Engineer: The target is a YdhG-like domain-containing protein with this sequence: MAKKDKVNAGFTDEEKLAMAERAKELASIRKKVSKPNLEDSEKEVLLKFSEMGEPDRTIATNLHALIKEIDARLTPRTWYGMPAYEKNGSVLLFFQERRKFKTRYATVGFSGKANLDNGTIWPNAFAVVEWNYEVCKRLKELITIAIS

The starting binder is a nanobody: QVQLVETGGGLVQPGGSLRLSCTASGFLFRYAYMNWVRQAPGKGLEWLSGIDGILGIPYYADSVKGRFTISRDNAKNTLYLQMNSLQPDDTAVYFCAKAAFDTPDPSKVLSLLDYWGQGTQVTVSS

Modelled complex:
């Protein structure tokens, strides 16, 4: 059997796909297609939800509804092929389904724009296995702080 | 304040049809997880159907699958239940209810319903 080079200093296949998705997103912006309105950017995110498997589709749609309840001004958008939510033109948080990077959990991640600073170390990404009342309560608290 | 108001109940003969409506106010209906529940005389609550607000995907209990159709009109903040082939066993008070969030597990839906309408009576009798 021919020797296969399993040592790869580059990106995984999942990371390459995410970068390709981002390149398409940036190319669309550069072509100056009519500025996407809120409906168009939300439709892109809804399409991503419809392509997800369970349980992550349910987690993602519940997160989306929660974000709209907390602050409807947060703008949904695709970002590296993932649902993301912007404040003042910058991504504040994003949702990473477990299938995208072959993890045991979905991830809700916060950018450096999130007001989560607490001392010299704080969490900025959260593993979510399923949606329940505790997850909803904790994320509501975190997002409310993050956008403050 | 959250309000859910059901209309469209009444008396119907076996095999007949009714369409229930539920007008909602006081929350973001567009993103809400909306449900129909019934309570027959002397019985417990039975979840019948739900529809998510994000993707608009309907779900049905086995007891009503094929006979009942849930739908929503987000522009009118209104939830509907089309009920066909009604039988005496369908006699109940029918409630519109909002879930706190969605679940793929039908056995958990009743525990998630945080706001309820007053209900509308449906009577199937010859």
């Amino acid at each position: 059997m021919a020797k296969k080079d399993k040592v790869n200093a580059g990106f995984t296949d999942e990371e390459k796909l995410a970068m390709a998705e981002r390149a398409k997103e940036l190319a669309s912006i550069r072509k100056k297609v009519s500025k996407p309105n809120l409906e168009d950017s939300e439709k892109e995110v809804l399409l991503k939800f419809s392509e997800m498997g369970e349980p992550d589709r349910t987690i993602a749609t519940n997160l989306h509804a929660l974000i709209k309840e907390i602050d409807a001004r947060l703008t949904p958008r695709t970002w590296y092929g993932m649902p993301a939510y912007e404040k003042n033109g910058s991504v504040l948080l994003f949702f990473q389904e477990r299938r995208k990077f072959k993890t045991r959990y979905a991830t809700v991640g916060f950018s450096g724009k999130a007001n989560l600073d607490n001392g010299t170390i704080w969490p900025n990404a959260f593993a979510v296995v399923e949606w329940n009342y505790e997850v909803c309560k904790r994320l509501k608290e975190l997002i409310t702080i993050a956008i403050s | 304040q959250v309000q859910l108001v059901e209309t469209g109940g009444g008396l119907v003969q076996p095999g007949g049809s009714l369409r229930l409506s539920c007008t909602a106010s006081g929350f973001l209906f567009r993103y809400a997880y909306m449900n129909w529940v019934r309570q027959a005389p002397g019985k417990g609550l039975e979840w019948l159907s739900g529809i998510d607000g994000i993707l608009g995907i309907p779900y049905y209990a086995d007891s009503v699958k094929g006979r009942f159709t849930i739908s929503r009109d987000n522009a009118k903040n209104t939830l509907y239940l089309q009920m066909n082939s009604l039988q005496p066993d369908d006699t109940a008070v029918y409630f519109c209810a909002k879930a706190a969030f969605d679940t793929p597990d039908p056995s958990k839906v009743l525990s998630l319903l945080d706001y309820w309408g007053q209900g509308t009576q449906v009577t199937v009798s010859s």

How does it sit?

Analyst: All structures and outcomes here are computed rather than measured, and numbering is sequential along each chain, with no antibody scheme. The nanobody covers a mostly helical patch. In its CDR1 loop, Leu28 rests against target Lys68, while Tyr31 hydrogen-bonds to target Glu42 and lies against His64, Ala65 and Lys68. Binder Tyr33 hydrogen-bonds to target Asn62 and the backbone of Thr61.

In CDR2, Ile54 meets target Phe49, Thr61 and Ala65, and Leu55 meets target Arg57 and Thr61. In CDR3, Ala100, Phe101 and Leu112 gather around target Tyr133, with Phe101 also reaching target Trp131, Asn132 and Cys136. The backbone of binder Asp102 hydrogen-bonds to target Asn62, and binder Pro104 touches target Thr58.

Engineer: What does the binder edit Ser111Ala do?

Analyst: It is predicted to be harmless, but brings no gain and is not kept. Both side chains only graze target Tyr133 from CDR3, so the hydroxyl seems to contribute little.

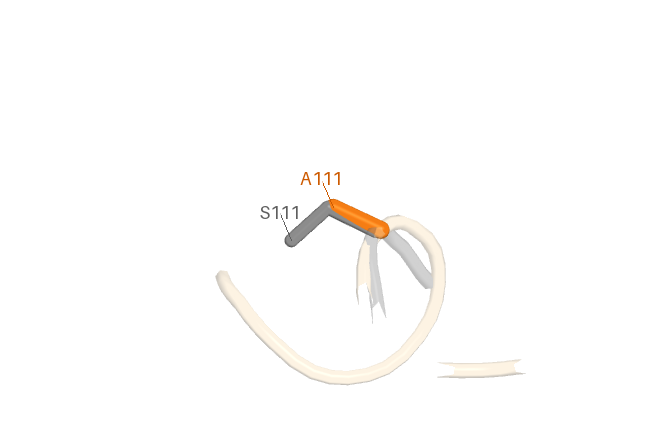
Ser111Ala, with the old side chain gray and the new one orange; target residues, otherwise blue, are too distant to be drawn. In every panel, a dashed line is a polar contact in that particular model; only those that persist from model to model count as bonds in the text.

Engineer: And Phe101Leu with Thr103Asn, in CDR3?

Analyst: That mutant comes out far behind in the prediction, with no reliable placement on the target. Leucine may be unable to replace the broad ring lying against target Trp131 through Tyr133. Binder Thr103 has no stable contact, but its edit could contribute too.

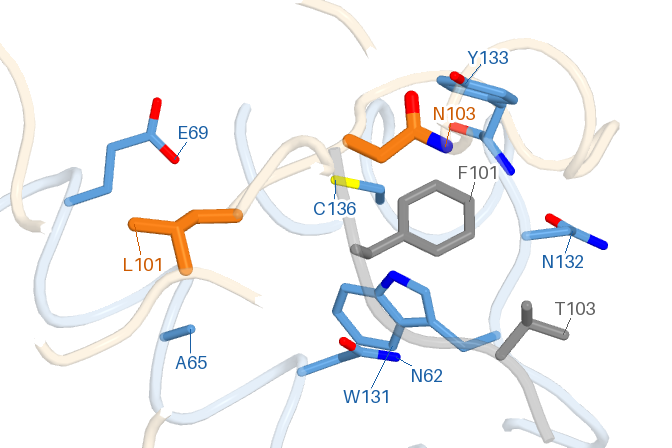
Phe101Leu and Thr103Asn, with target Trp131, Asn132, Tyr133 and Cys136.

Engineer: How about Leu28Arg with Leu55Asp?

Analyst: It is a large predicted loss, and the binding position becomes uncertain. Arginine brings positive charge toward target Lys68, while aspartate removes a hydrophobic contact with target Arg57 and Thr61. Either could be responsible.

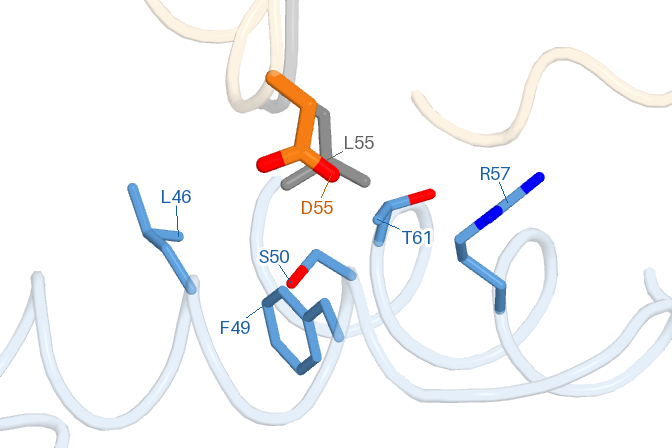
Leu55Asp, with target Leu46, Phe49, Arg57 and Thr61.

Engineer: What if Leu28Arg is paired with Leu112Glu?

Analyst: The pair is far inferior by the score, and no dependable complex emerges. Besides possible repulsion from target Lys68, a carboxylate replaces the leucine against target Tyr133. The arginine is again accompanied, so its own effect is unknown.

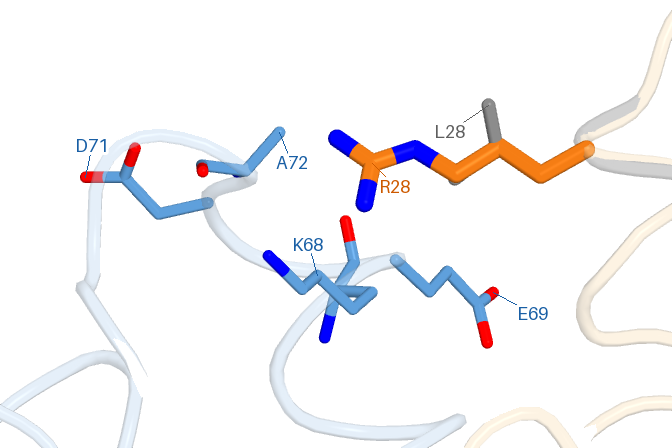
Leu28Arg, with target Lys68, Glu69, Asp71 and Ala72.

Engineer: And Leu112Phe alone?

Analyst: It is predicted to be very damaging. Leucine sits against target Tyr133, whereas the mutant has no convincing fit. Both residues are hydrophobic, so the ring's size or shape is the likely problem.

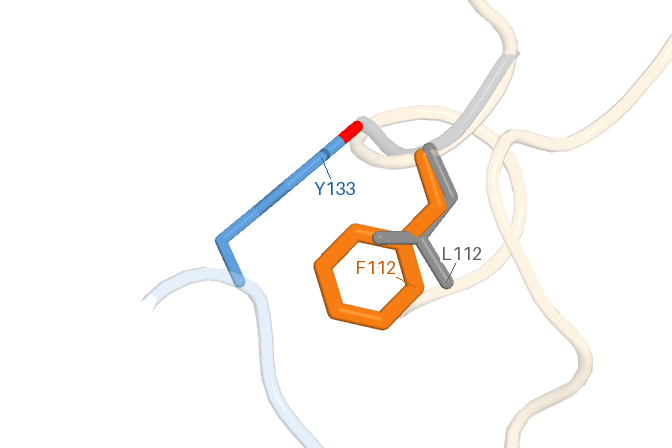
Leu112Phe beside target Tyr133.

Engineer: What about Arg30Val in CDR1 with Ile54Tyr in CDR2?

Analyst: They bring a large predicted loss and leave the docking unresolved. Binder Arg30 only brushes target Leu46, while Ile54 nestles among target Phe49, Thr61 and Ala65. Tyrosine may overfill that space, though the edits cannot be separated.

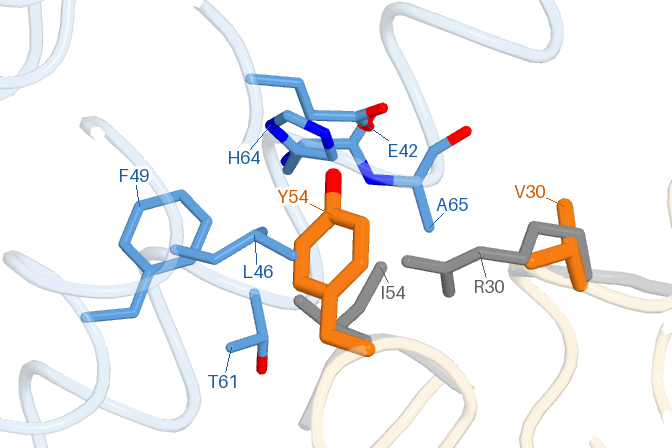
Ile54Tyr and Arg30Val, with target Leu46, Phe49, Thr61 and Ala65.

Engineer: How does Tyr31Ser with Ser111Thr fare?

Analyst: It falls far behind in the prediction, without a trustworthy binding arrangement. Serine is probably too short to reproduce tyrosine's hydrogen bond to target Glu42 or its coverage of His64, Ala65 and Lys68. Binder position 111 is peripheral, but threonine there may also play a part.

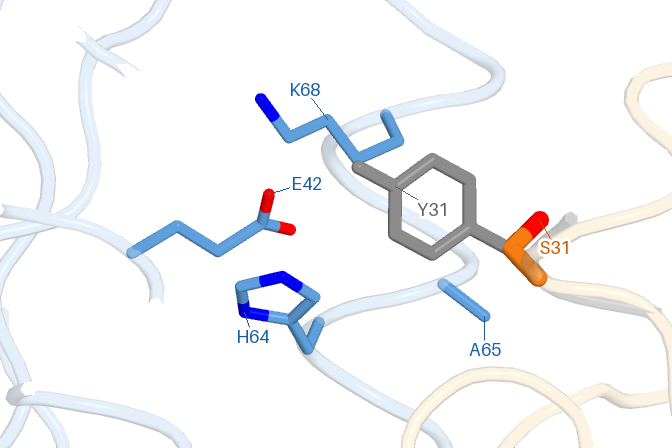
Tyr31Ser, with target Glu42, His64, Ala65 and Lys68.

Engineer: What does Ile54Val do?

Analyst: It is superior by the score, and this mutant becomes the current lead. Valine keeps the contacts with target Phe49 and Thr61 and meets His64 in place of Ala65. It is still branched and hydrophobic but one carbon smaller, which may let CDR2 settle more comfortably against the helices.

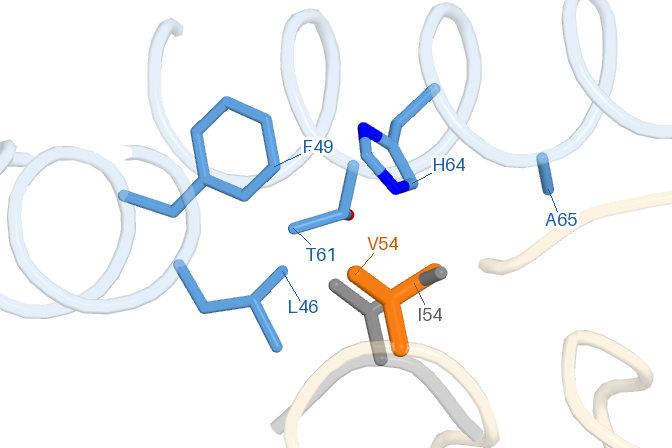
Ile54Val, with target Phe49, Thr61, His64 and Ala65.

Engineer: And Val54Glu, at the same position?

Analyst: That is predicted to be very harmful. Valine's fit against target Phe49, Thr61 and His64 gives way to an uncertain placement. Burying a longer, charged side chain there is probably costly.

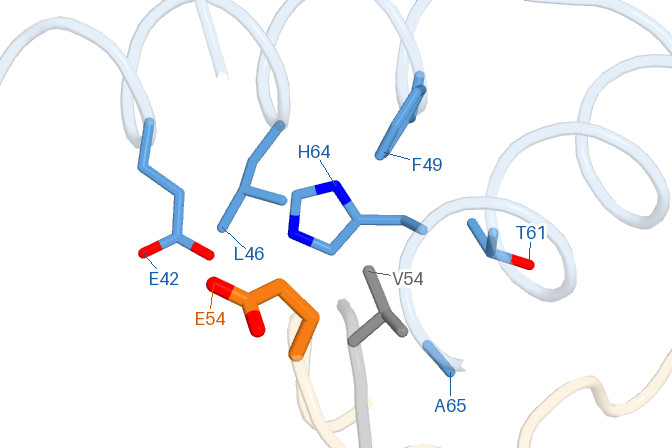
Val54Glu, with target Phe49, Thr61 and His64.

Engineer: What about Leu28Tyr with Tyr33Leu, both in CDR1?

Analyst: The mutant is inferior to the current lead by the score. Tyr28 still rests on target Lys68, but Leu33 loses the hydrogen bonds to target Thr61 and Asn62 and the contact with Ala65. This pairing cannot show which edit is at fault.

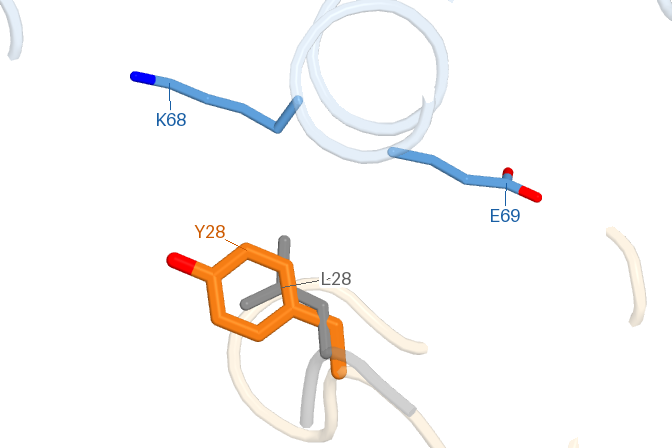
Leu28Tyr beside target Lys68 and Glu69.

Engineer: And Ala100Val with Leu112Trp?

Analyst: That is a large predicted loss, with no clear docking position. Both original residues touch target Tyr133, and both replacements are bigger. Crowding would agree with Leu112Phe, although neither edit is isolated here.

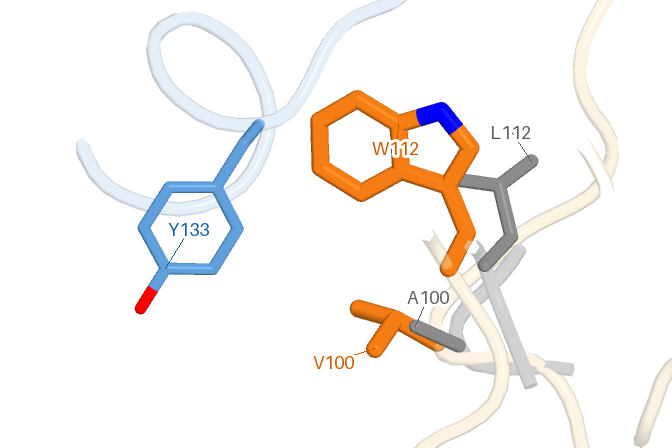
Leu112Trp and Ala100Val around target Tyr133.

Engineer: How does Phe101Val compare?

Analyst: It is far inferior by the score. In the current lead, the ring spreads over target Trp131, Asn132 and Tyr133; with valine, the binder cannot be placed reliably. A small hydrophobic group apparently cannot cover that surface.

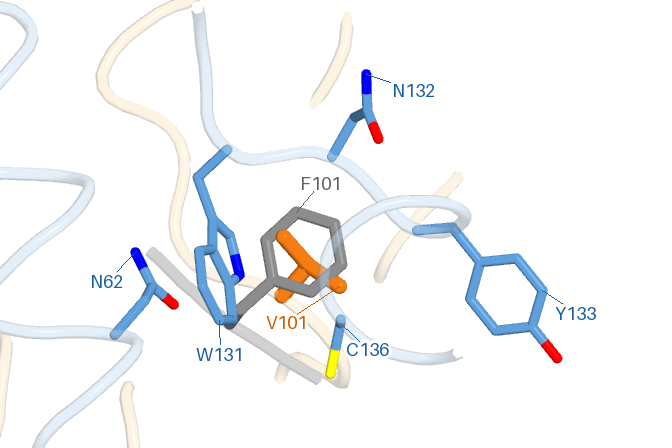
Phe101Val, with target Trp131, Asn132, Tyr133 and Cys136.

Engineer: What happens with Val54Thr?

Analyst: It comes out behind in the prediction. Threonine touches the same target residues, Phe49, Thr61 and His64, so the contacts alone do not explain it. Exchanging a methyl for a hydroxyl preserves the shape, which suggests that the site prefers a nonpolar group.

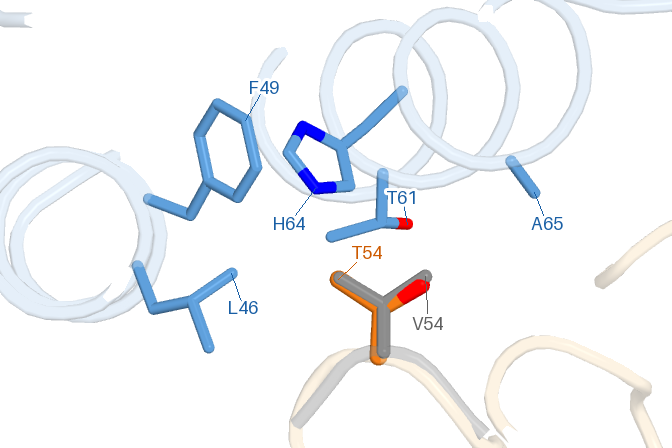
Val54Thr, with target Phe49, Thr61 and His64.

Engineer: And Tyr33Thr?

Analyst: It is a predicted gain and joins Val54 in the current lead. Threonine gives up the hydrogen bonds to target Thr61 and Asn62 and the contact with Ala65, and makes no lasting contact itself, so the interface offers no direct explanation. A small polar residue may suit the loop better. Leu33 loses the same interactions, so their loss alone is unlikely to explain that earlier mutant.

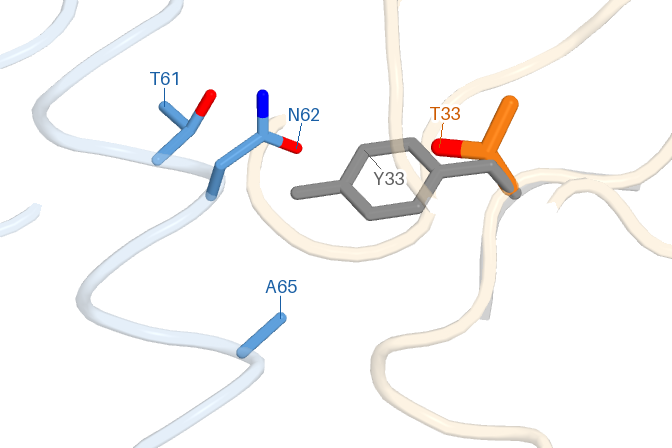
Tyr33Thr, with target Thr61, Asn62 and Ala65.

Engineer: What about Tyr31Ser with Phe101Tyr?

Analyst: Together they are predicted to be very damaging, and the complex is poorly defined. One removes the ring and hydrogen bond at target Glu42; the other adds a hydroxyl near target Trp131 and Cys136. Both mutants carrying Tyr31Ser fare badly, which casts suspicion on it without settling whether Tyr101 is tolerated.

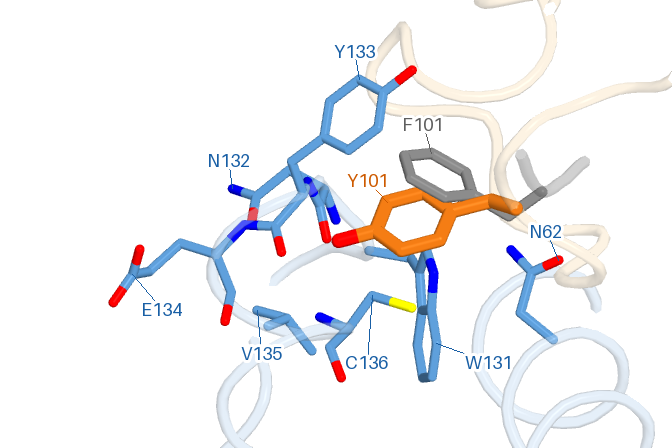
Phe101Tyr, with target Trp131, Asn132, Tyr133 and Cys136.

Engineer: What does Asp52Asn do in CDR2?

Analyst: It comes out about level in the prediction, so the current lead stands. Aspartate has no persistent target contact, and asparagine only skims target Thr61. Removing the charge seems to make little difference.

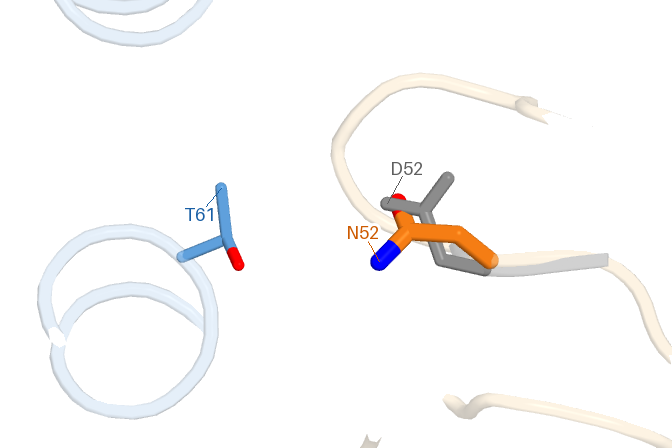
Asp52Asn beside target Thr61.

Engineer: And Asp52Gln with Asp102Tyr?

Analyst: This mutant comes out ahead in the prediction, and both edits enter the current lead. Gln52, longer than aspartate, reaches target Thr61 with a hydrogen bond. In CDR3, Tyr102 keeps the backbone hydrogen bond to target Asn62 and leans on target Thr58, which binder Pro104 no longer does. Either edit, or both, could supply the gain.

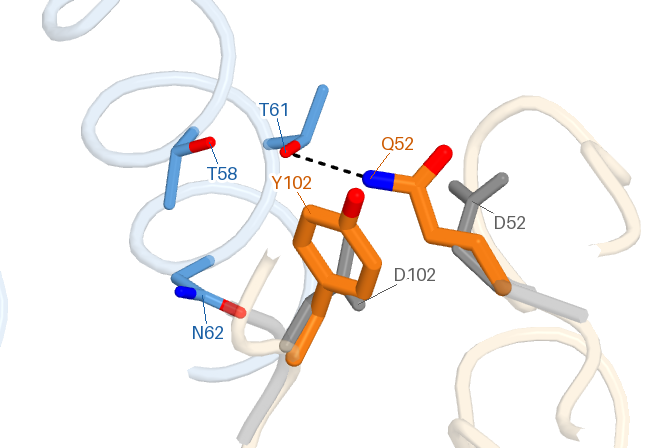
Asp102Tyr and Asp52Gln, with target Thr58, Thr61 and Asn62.

Engineer: How about Phe29Ile with Gln52Asn?

Analyst: That is a predicted loss. The shorter amide trades the hydrogen bond to target Thr61 for a glancing touch. Neither residue at binder position 29 steadily engages the target, but neighboring Leu28 loses its contact with target Lys68, perhaps because CDR1 shifts. Both edits may matter.

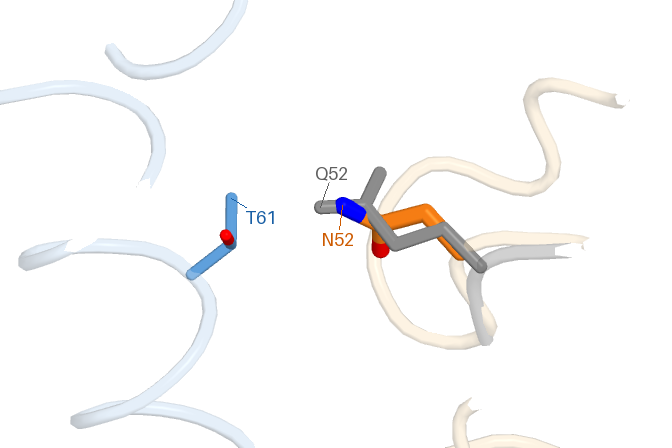
Gln52Asn beside target Thr61.

Engineer: Which design is best overall?

Analyst: The one carrying Tyr33Thr, Asp52Gln, Ile54Val and Asp102Tyr. It is far superior to the start by the score, and its interface is predicted with confidence. Its sequence is: QVQLVETGGGLVQPGGSLRLSCTASGFLFRYATMNWVRQAPGKGLEWLSGIQGVLGIPYYADSVKGRFTISRDNAKNTLYLQMNSLQPDDTAVYFCAKAAFYTPDPSKVLSLLDYWGQGTQVTVSS

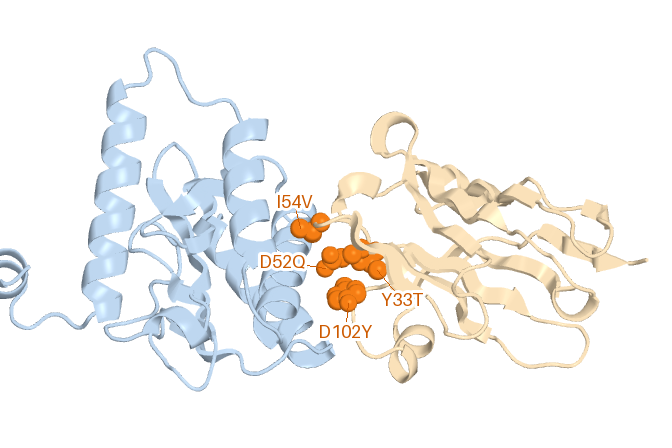
The final complex, with the target pale blue, the binder pale orange and the side chains that differ from the start as orange spheres.

Engineer: So what does this target want from a binder?

Analyst: The predictions favor closely sized hydrophobic contacts supported by hydrogen bonds. Against target Phe49, Thr61 and His64, binder position 54 does best small and nonpolar: valine outranks isoleucine, threonine and glutamate, and Leu55 extends the patch. Around target Tyr133, the favored set is phenylalanine at 101, alanine at 100 and leucine at 112.

In CDR1, the predictions favor keeping Tyr31 against target Glu42 and Leu28 against target Lys68. They also favor glutamine at 52, reaching target Thr61, together with tyrosine at 102 on target Thr58. The evidence for these residues, and for Leu55 and Ala100, comes from paired edits. Position 33 does better as threonine than tyrosine despite losing hydrogen bonds.

The changes to avoid are polarity or charge at 54, a small side chain at 101 and a bulky ring at 112. Less certainly, the predictions also discourage enlarging 54, shrinking Tyr31 or replacing the interface leucines with charged residues.